# Side-chain changes in a minibinder against RidA

The target was the enamine deaminase RidA from Burkholderiales.

Target sequence: MQIADFPLPFSRAPYSRVMFDEDWVFVSGTIGMDYTARKLAPTVQEQTRLMLANIASYLAAADARLEHIVNYTLIIDNAEHVGAVIDTLADELPCKPTGTAMIAGIAYPGAHVEMQVIARKPAVRS

Starting binder sequence: GYRTDRVILADRYDYDDRRYNPAIVLVYYNEDEDIIRVNIYYFRNGEFEYERYYVDSDDEVEDLLRDFGIRKLKEYRFRR

This is the structural model for those sequences.
Amino acid sequence: MQIADFPLPFSRAPYSRVMFDEDWVFVSGTIGMDYTARKLAPTVQEQTRLMLANIASYLAAADARLEHIVNYTLIIDNAEHVGAVIDTLADELPCKPTGTAMIAGIAYPGAHVEMQVIARKPAVRS
Amino acid sequence: GYRTDRVILADRYDYDDRRYNPAIVLVYYNEDEDIIRVNIYYFRNGEFEYERYYVDSDDEVEDLLRDFGIRKLKEYRFRR
């Protein structure tokens, strides 16, 4: 399995942003943050959008697309935010993968949404 | 539905910060490949901004990004 070099929030982070081989891509829990500046988008809707854009960039480094996601784990900090997150995902995620959604605390302060994904690369000639 | 065409890691100059701030551009095409959607995610003056545009050609995408002040740093292409 390979990794791609992306910023992590800690110099000694015990996880990779993305790991992949020729068939599969695994993306760690991602939030709606500019990871270089450590700046969260201000609203739940904007965090969801930026979170997906971040995930898209991690998948792209592994030669995969958002539409190749087959499974996600979605964490939302509060039930009041579910509608905004789901509506934004319905607009922005170009696939309907299997997944789990839960209400739980998110480790990064101020983050309202976090998503971990698994994608399967298509069998195509490159 | 829409399919991903390009993922662009970029930056954009912010006059208030006097620096380039990170930006991400996602380019999609529809099933018939006659409509292109361009999503631009960036920070301006410390605030998050999101723009969505629809254009009809790859040349119009390039004109849009240039007019928006996007400097491409890394690009992933999935179509052709």

Nothing was measured at the bench; all structures and effects on binding were computed.

## Candidate 1: T4Y

T4Y replaced Thr4, on the binder's first strand, which lay against target Arg65, hydrogen-bonded to Glu67 and made backbone hydrogen bonds with both. Judged against the parent sequence, meaning the best design up to that point, the predicted effect was a reduction in binding, and the change was dropped. No reliable bound arrangement emerged, perhaps because tyrosine was too bulky for so close an approach.

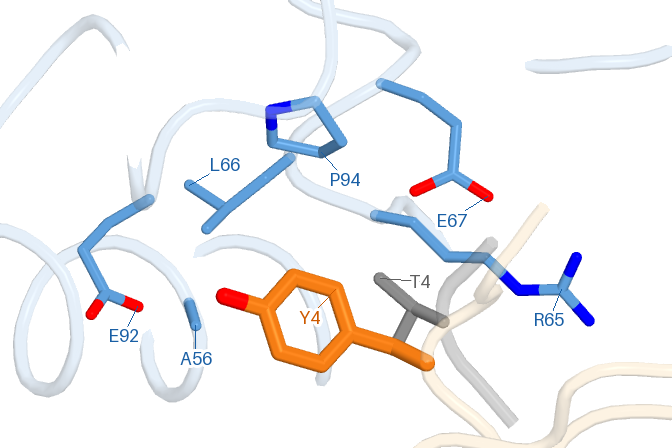
T4Y, with the old side chain in gray, the new one in orange, and target residues including Arg65, Leu66 and Glu67 in blue. Each close-up shows one of several predicted models, with close polar atoms joined by dashes; the text follows the consensus of the predictions, so the two can differ.

## Candidate 2: Y76V

On the binder's fifth strand, Tyr76 covered the helical target residues Ala60 and Ala61. Introduced into the parent sequence, Y76V produced a predicted loss in binding, so tyrosine stayed. The candidate could not be placed with confidence. Alanines leave a helix surface low and open, and valine probably lacked the reach to cover it as a ring could.

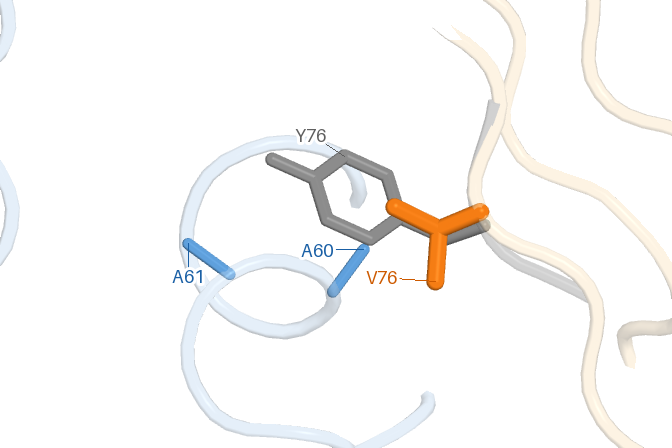
Y76V with target Ala60 and Ala61.

## Candidate 3: T4V

The binder was altered by T4V, which put a methyl group in place of the hydroxyl of the threonine beside target Arg65 and Glu67. Its modelled grip was thereby tightened, and this became the parent sequence. Binder Val4 gave up the side-chain hydrogen bond to target Glu67, kept a backbone bond to it, and rested against Leu66 as well as Arg65. Valine likely preserved threonine's compact, strand-favoring shape while better suiting the nonpolar leucine.

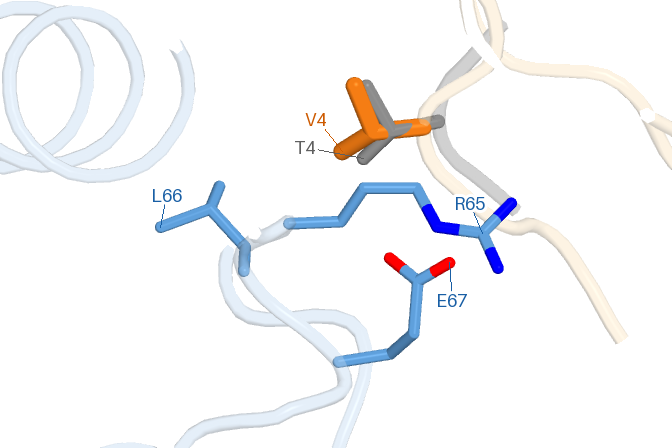
T4V with target Arg65, Leu66 and Glu67.

## Candidate 4: V4P

V4P replaced the new valine, which touched target Arg65 and Leu66 and shared a backbone hydrogen bond with Glu67. When this change was made, predicted binding went down sharply, and valine was retained. No dependable complex was obtained. Proline has no amide hydrogen and restricts the backbone, so it may have disrupted both the strand and its bonding to the target.

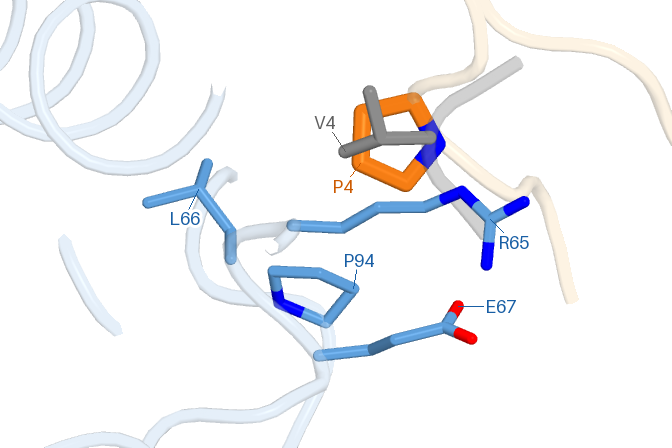
V4P with target Arg65, Leu66, Glu67 and Pro94.

## Candidate 5: L9P, F43W and F78A

L9P, F43W and F78A fell on the binder's first, third and fifth strands. Leu9 had grazed target Ser57, Phe43 had met target Asp34, Lys39 and Leu50, and Phe78 had covered target Ala60, Asp63, Ala64 and Arg65. The computed effect on binding was a large reduction, and none was kept. The candidate had no well-defined placement. A distorted strand, a crowded ring or a lost aromatic surface could each have contributed.

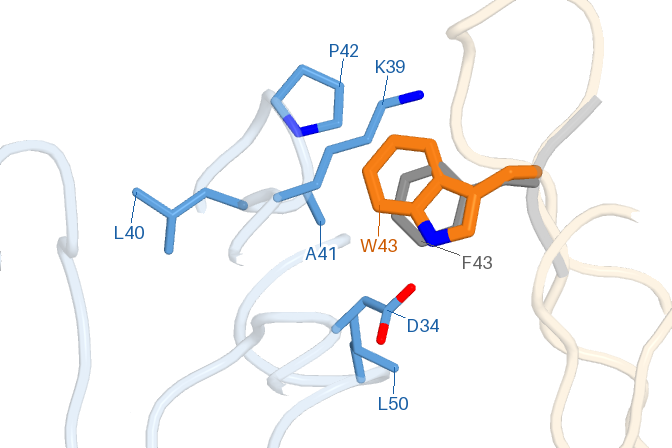
F43W with target residues including Asp34, Lys39 and Leu50.

## Candidate 6: R37S

Arg37, on the binder's third strand, made only marginal contact with target Asp91. Placed in the parent sequence, R37S produced a loss in predicted binding and was discarded. Serine made no lasting contact, and a salt bridge between binder Arg52 and target Asp91 disappeared. The original arginine may have helped indirectly, by keeping positive charge near an acidic patch or influencing its neighbor's position.

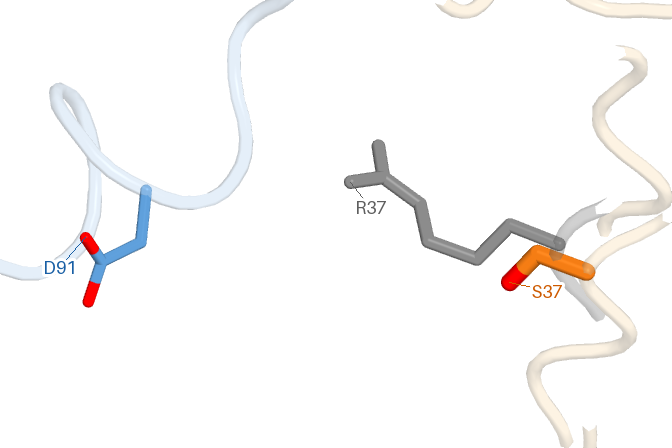
R37S with target Asp91.

## Candidate 7: V4I, V7A and Y50D

The binder was altered by V4I and V7A on its first strand and Y50D on its fourth. Val4 had adjoined target Arg65, Leu66 and Glu67, Val7 had touched target Ser57 and Ala60, and Tyr50 had lain against target Arg49 and Glu92, hydrogen-bonding to the latter. The predicted grip was greatly loosened, and the parent sequence stood. With no trustworthy complex to inspect, the effects of added bulk, lost surface and new charge could not be separated.

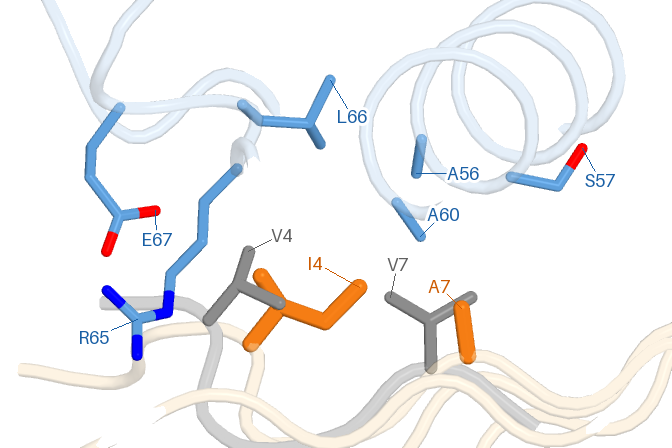
V4I and V7A with target residues including Ser57, Ala60, Arg65 and Leu66.

## Candidate 8: F48L

F48L removed a ring on the binder's fourth strand that sat against target Ala41, Glu46 and Leu50. With this change, expected binding went down, so phenylalanine remained. The bound position became uncertain. Leucine is also hydrophobic, which suggested that the site depended on the ring's size or flat shape.

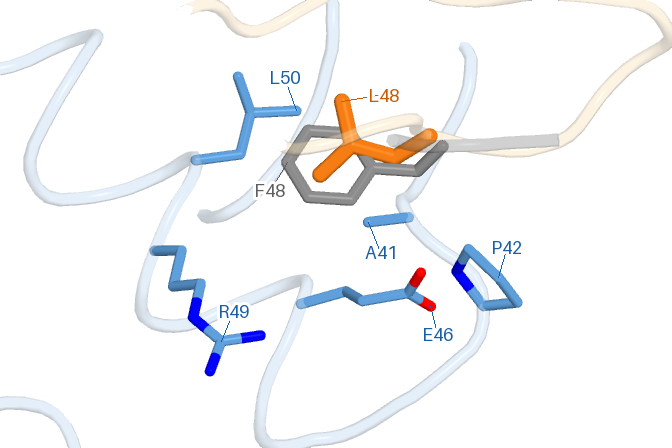
F48L with target residues including Ala41, Glu46 and Leu50.

## Candidate 9: V7M

V7M lengthened the binder's first-strand residue facing target Ser57 and Ala60. Its modelled effect on binding was a reduction, and it was not retained. Methionine kept those contacts and also reached target Ala56, so the contacts alone did not explain the loss. Immobilizing a flexible side chain may have cost more than the extra surface returned.

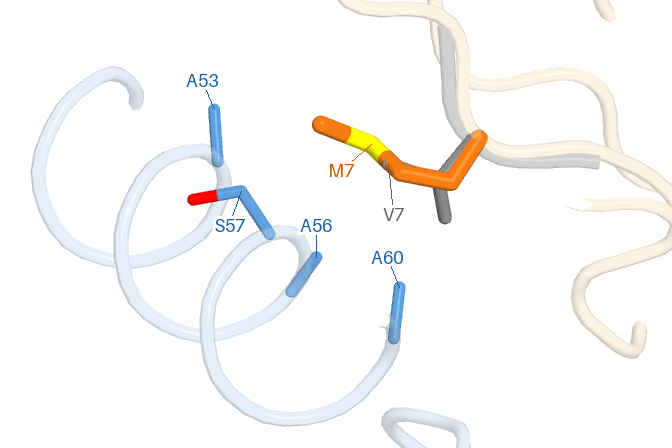
V7M with target Ala53, Ala56, Ser57 and Ala60.

## Candidate 10: P22R

Pro22, on the binder's second strand, only brushed Asp34 in a target loop. Introduced into the parent sequence, P22R produced a predicted gain in binding and was carried forward. Arginine made fuller contact with that aspartate, although a backbone hydrogen bond between binder Arg79 and target Arg65 was lost. No salt bridge appeared, but general charge attraction or the removal of proline from a strand could have helped.

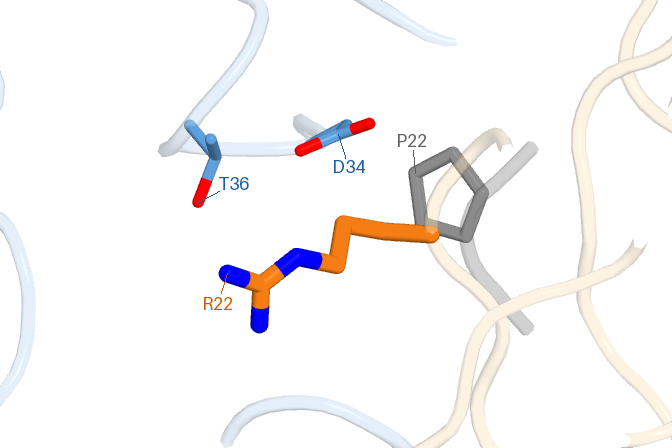
P22R with target Asp34 and Thr36.

## Candidate 11: V4L

The binder was altered by V4L, at the valine that met target Arg65 and Leu66 and bonded through the backbone to Glu67. Its computed grip was loosened, and valine stayed. Of those partners, leucine kept only Arg65. Elsewhere, binder Leu9 reached target Phe6 and binder Arg22 gained hydrogen bonds to target Asp34 and Thr36, while binder Leu26, Tyr50 and Arg52 lost interactions with target Ala53, Glu92 and Asp91, respectively. The longer side chain seemed to have shifted the whole binder.

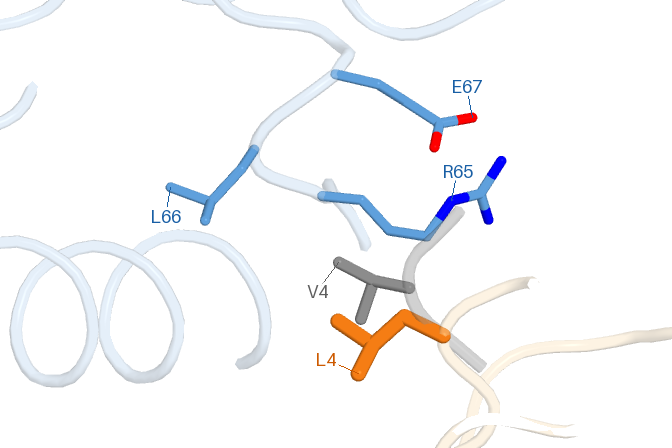
V4L with target Arg65, Leu66 and Glu67.

## Candidate 12: F78W

F78W enlarged the binder's fifth-strand ring lying over target Ala60 and the loop residues Asp63, Ala64 and Arg65. When it was made, predicted binding went up, and the candidate became the parent sequence. Tryptophan lost the contact with target Ala64 but kept the others and added a hydrogen bond to Asp63. Its ring NH probably suited this partly polar site by supplying a donor alongside the aromatic surface.

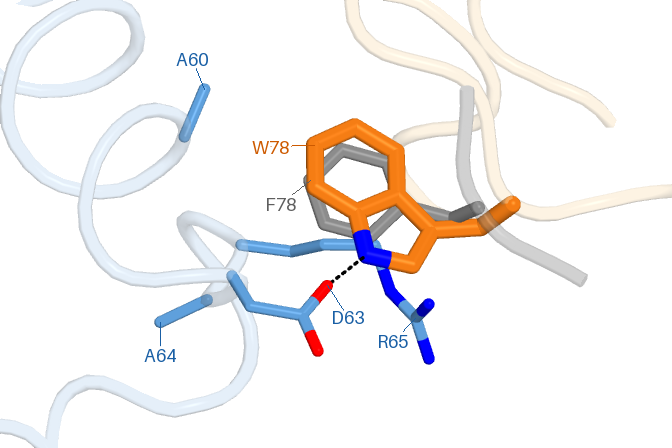
F78W with target Ala60, Asp63, Ala64 and Arg65.

## Candidate 13: Y2W

Y2W replaced a binder loop tyrosine that skimmed target Pro94. Judged against the parent sequence, its predicted effect on binding was neutral, and the candidate was not adopted. Tryptophan touched that proline just as lightly, so the larger ring apparently found little more to cover.

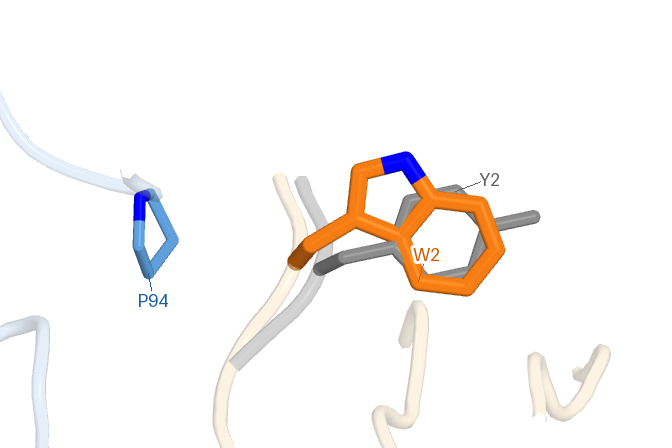
Y2W with target Pro94.

## Candidate 14: Y50D

Binder Tyr50, on the fourth strand, leaned on target Arg49 and hydrogen-bonded to Glu92. Introduced alone, Y50D produced essentially no net change in modelled binding, and tyrosine was kept. Aspartate traded that hydrogen bond for a salt bridge with target Arg49 but sat near the like-charged Glu46. Binder Val7 and Phe48 also gained contacts with target Ala56 and Pro42, respectively. Gains and penalties plausibly cancelled, which hinted that candidate 7's loss involved its other changes, although the parent sequence differed.

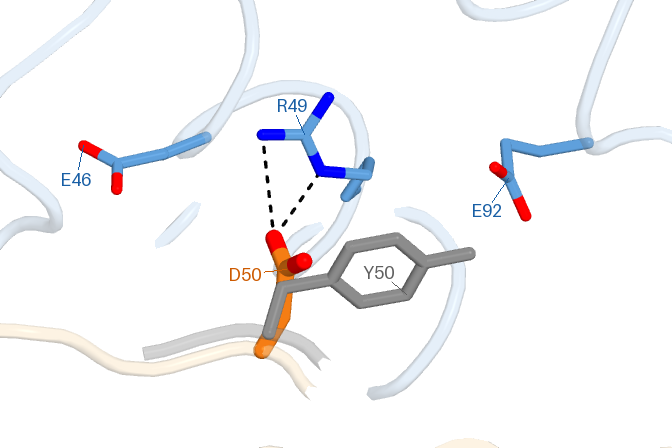
Y50D with target Glu46, Arg49 and Glu92.

## Candidate 15: F43Y

The binder was altered by F43Y, adding a hydroxyl to the third-strand ring beside target Asp34, Lys39 and Leu50. Its predicted grip stayed much as it was, and the change was not taken up. Tyrosine hydrogen-bonded to target Asp34 and still touched Lys39, which gained a backbone hydrogen bond with binder Gly46, but contact with target Leu50 was lost. Polar gains appeared to offset a nonpolar loss.

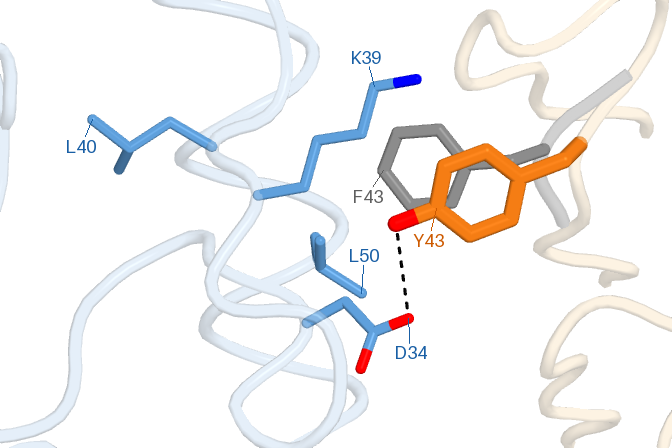
F43Y with target Asp34, Lys39, Leu40 and Leu50.

## Candidate 16: R3H

R3H replaced an arginine on the binder's first strand that touched target Glu67 and lay near the positive charge of target Arg65. With this change, computed binding stayed about level, and arginine remained. Histidine kept the glutamate contact without the close pairing of like charges, suggesting that the repulsion had cost little.

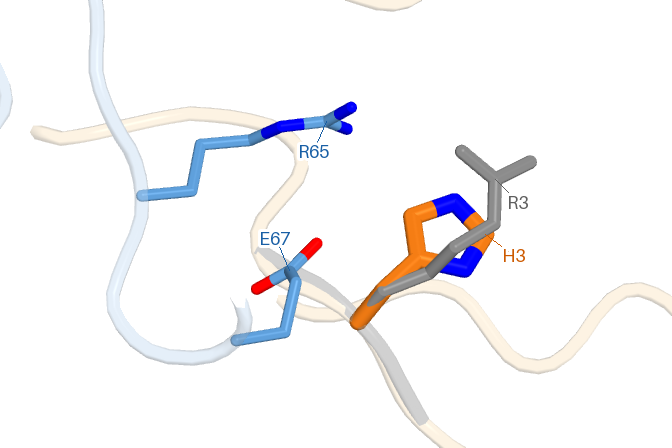
R3H with target Arg65 and Glu67.

## Candidate 17: V4L

V4L recurred in a parent sequence that now carried Trp78, with binder Val4 still engaging target Arg65, Leu66 and Glu67. The predicted effect on binding was a large reduction, and valine was retained. Leucine again held only the arginine contact. Binder Arg22 gained a hydrogen bond to target Thr36, while binder Asn39 lost its bond to target Glu92. The repeated loss suggested that this position needed a compact shape as well as nonpolar character.

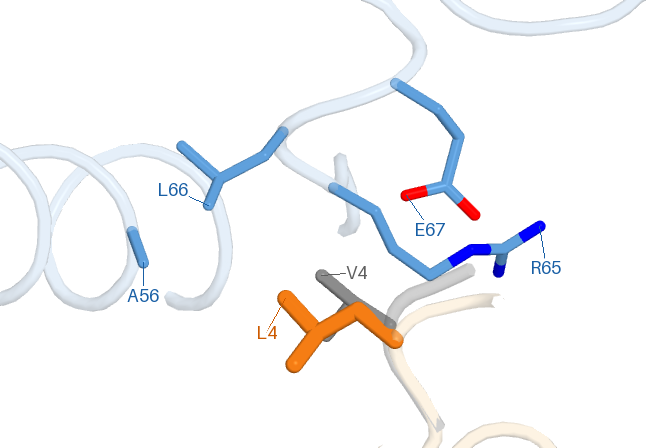
V4L with target Ala56, Arg65, Leu66 and Glu67.

## Candidate 18: L26R, Y28R and F43H

L26R and Y28R changed the binder's second strand, and F43H its third. Leu26 had covered target Ala53 and Ala56, Tyr28 had lightly touched target Leu66, Glu92 and Pro94, and Phe43 had met target Asp34, Lys39 and Leu50. Together the changes produced a large predicted loss in binding and were discarded. No convincing complex formed. Charge forced against the alanines was one possible cause, but no single change could be blamed.

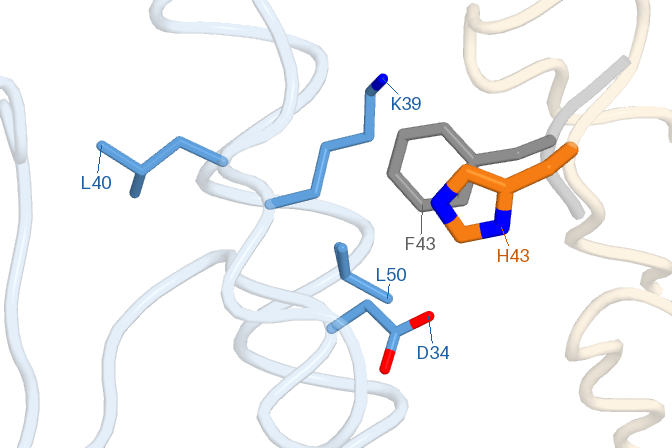
F43H, laid onto the earlier design's pose, with target Asp34, Lys39, Leu40 and Leu50.

## Candidate 19: Y2W, Y28F and D32E

The binder was altered by Y2W and D32E in its loops and Y28F on its second strand. Tyr2 had grazed target Pro94, Tyr28 had brushed target Leu66, Glu92 and Pro94, and Asp32 had no persistent target contact. The modelled grip was tightened, and all three changes were kept. Binder Phe28 settled against target Leu66, while binder Trp2 remained marginal and Glu32 made no steady contact. Since Y2W alone had been neutral, a better nonpolar fit after loss of the hydroxyl was a plausible explanation, but Y28F was never isolated.

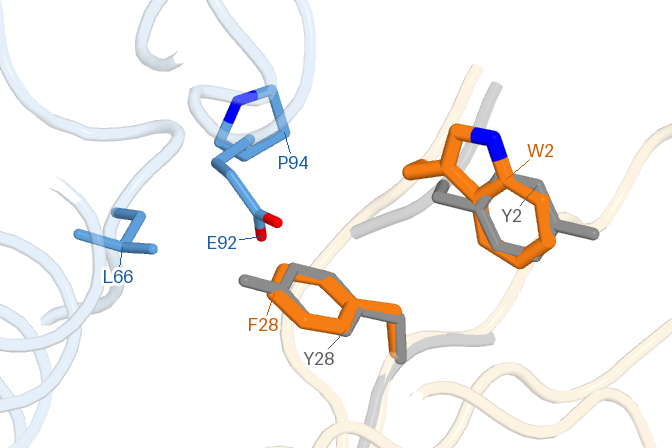
Y28F and Y2W with target Leu66, Glu92 and Pro94.

## The resulting design

Candidate 19 was the best overall. It carried Y2W, T4V, P22R, Y28F, D32E and F78W, had a confidently modelled interface, and was predicted to bind far better than the starting design.

Final binder sequence: GWRVDRVILADRYDYDDRRYNRAIVLVFYNEEEDIIRVNIYYFRNGEFEYERYYVDSDDEVEDLLRDFGIRKLKEYRWRR

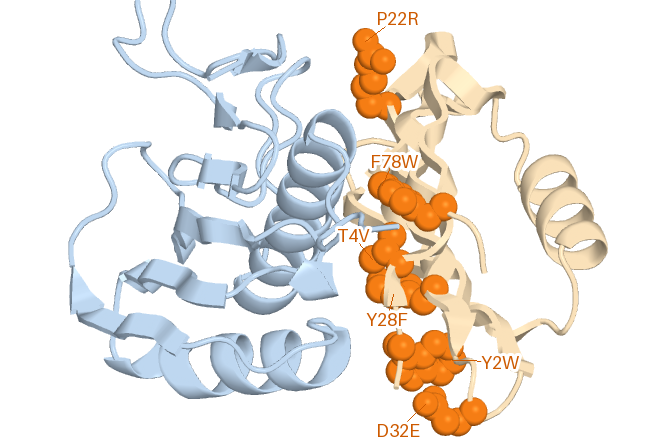
The whole final complex, with the target in pale blue, the binder in pale orange, and side chains that differ from the start as orange spheres.

## What RidA wanted from a binder

The predictions favored a sheet that laid nonpolar side chains across the target's alanine-rich helix. Binder Val7, Ile24, Leu26, Tyr41 and Tyr76 together covered target Ala53, Ala56, Ala60 and Ala61, while binder Phe43 and Phe48 gathered around target Leu50. Aromatic rings fared better than the aliphatic replacements tried at binder positions 48 and 76, and position 43 accepted phenylalanine or tyrosine. Beside target Leu66, binder position 4 was best served by valine, which was nonpolar yet small enough to preserve backbone hydrogen bonding, and binder Phe28 met the same leucine.

Around this center, the predictions favored hydrogen-bond donors and positive charges facing acidic residues: binder Trp78 at target Asp63, binder Arg22 at target Asp34, and binder Arg37, Asn39 and Arg52 toward target Asp91 and Glu92. Binder position 50 tolerated either tyrosine or aspartate beside target Arg49.

The changes predicted to weaken binding, and so to be avoided, were proline, leucine or tyrosine at binder position 4, methionine at 7, serine in place of arginine at 37, and loss of the ring at 48 or 76.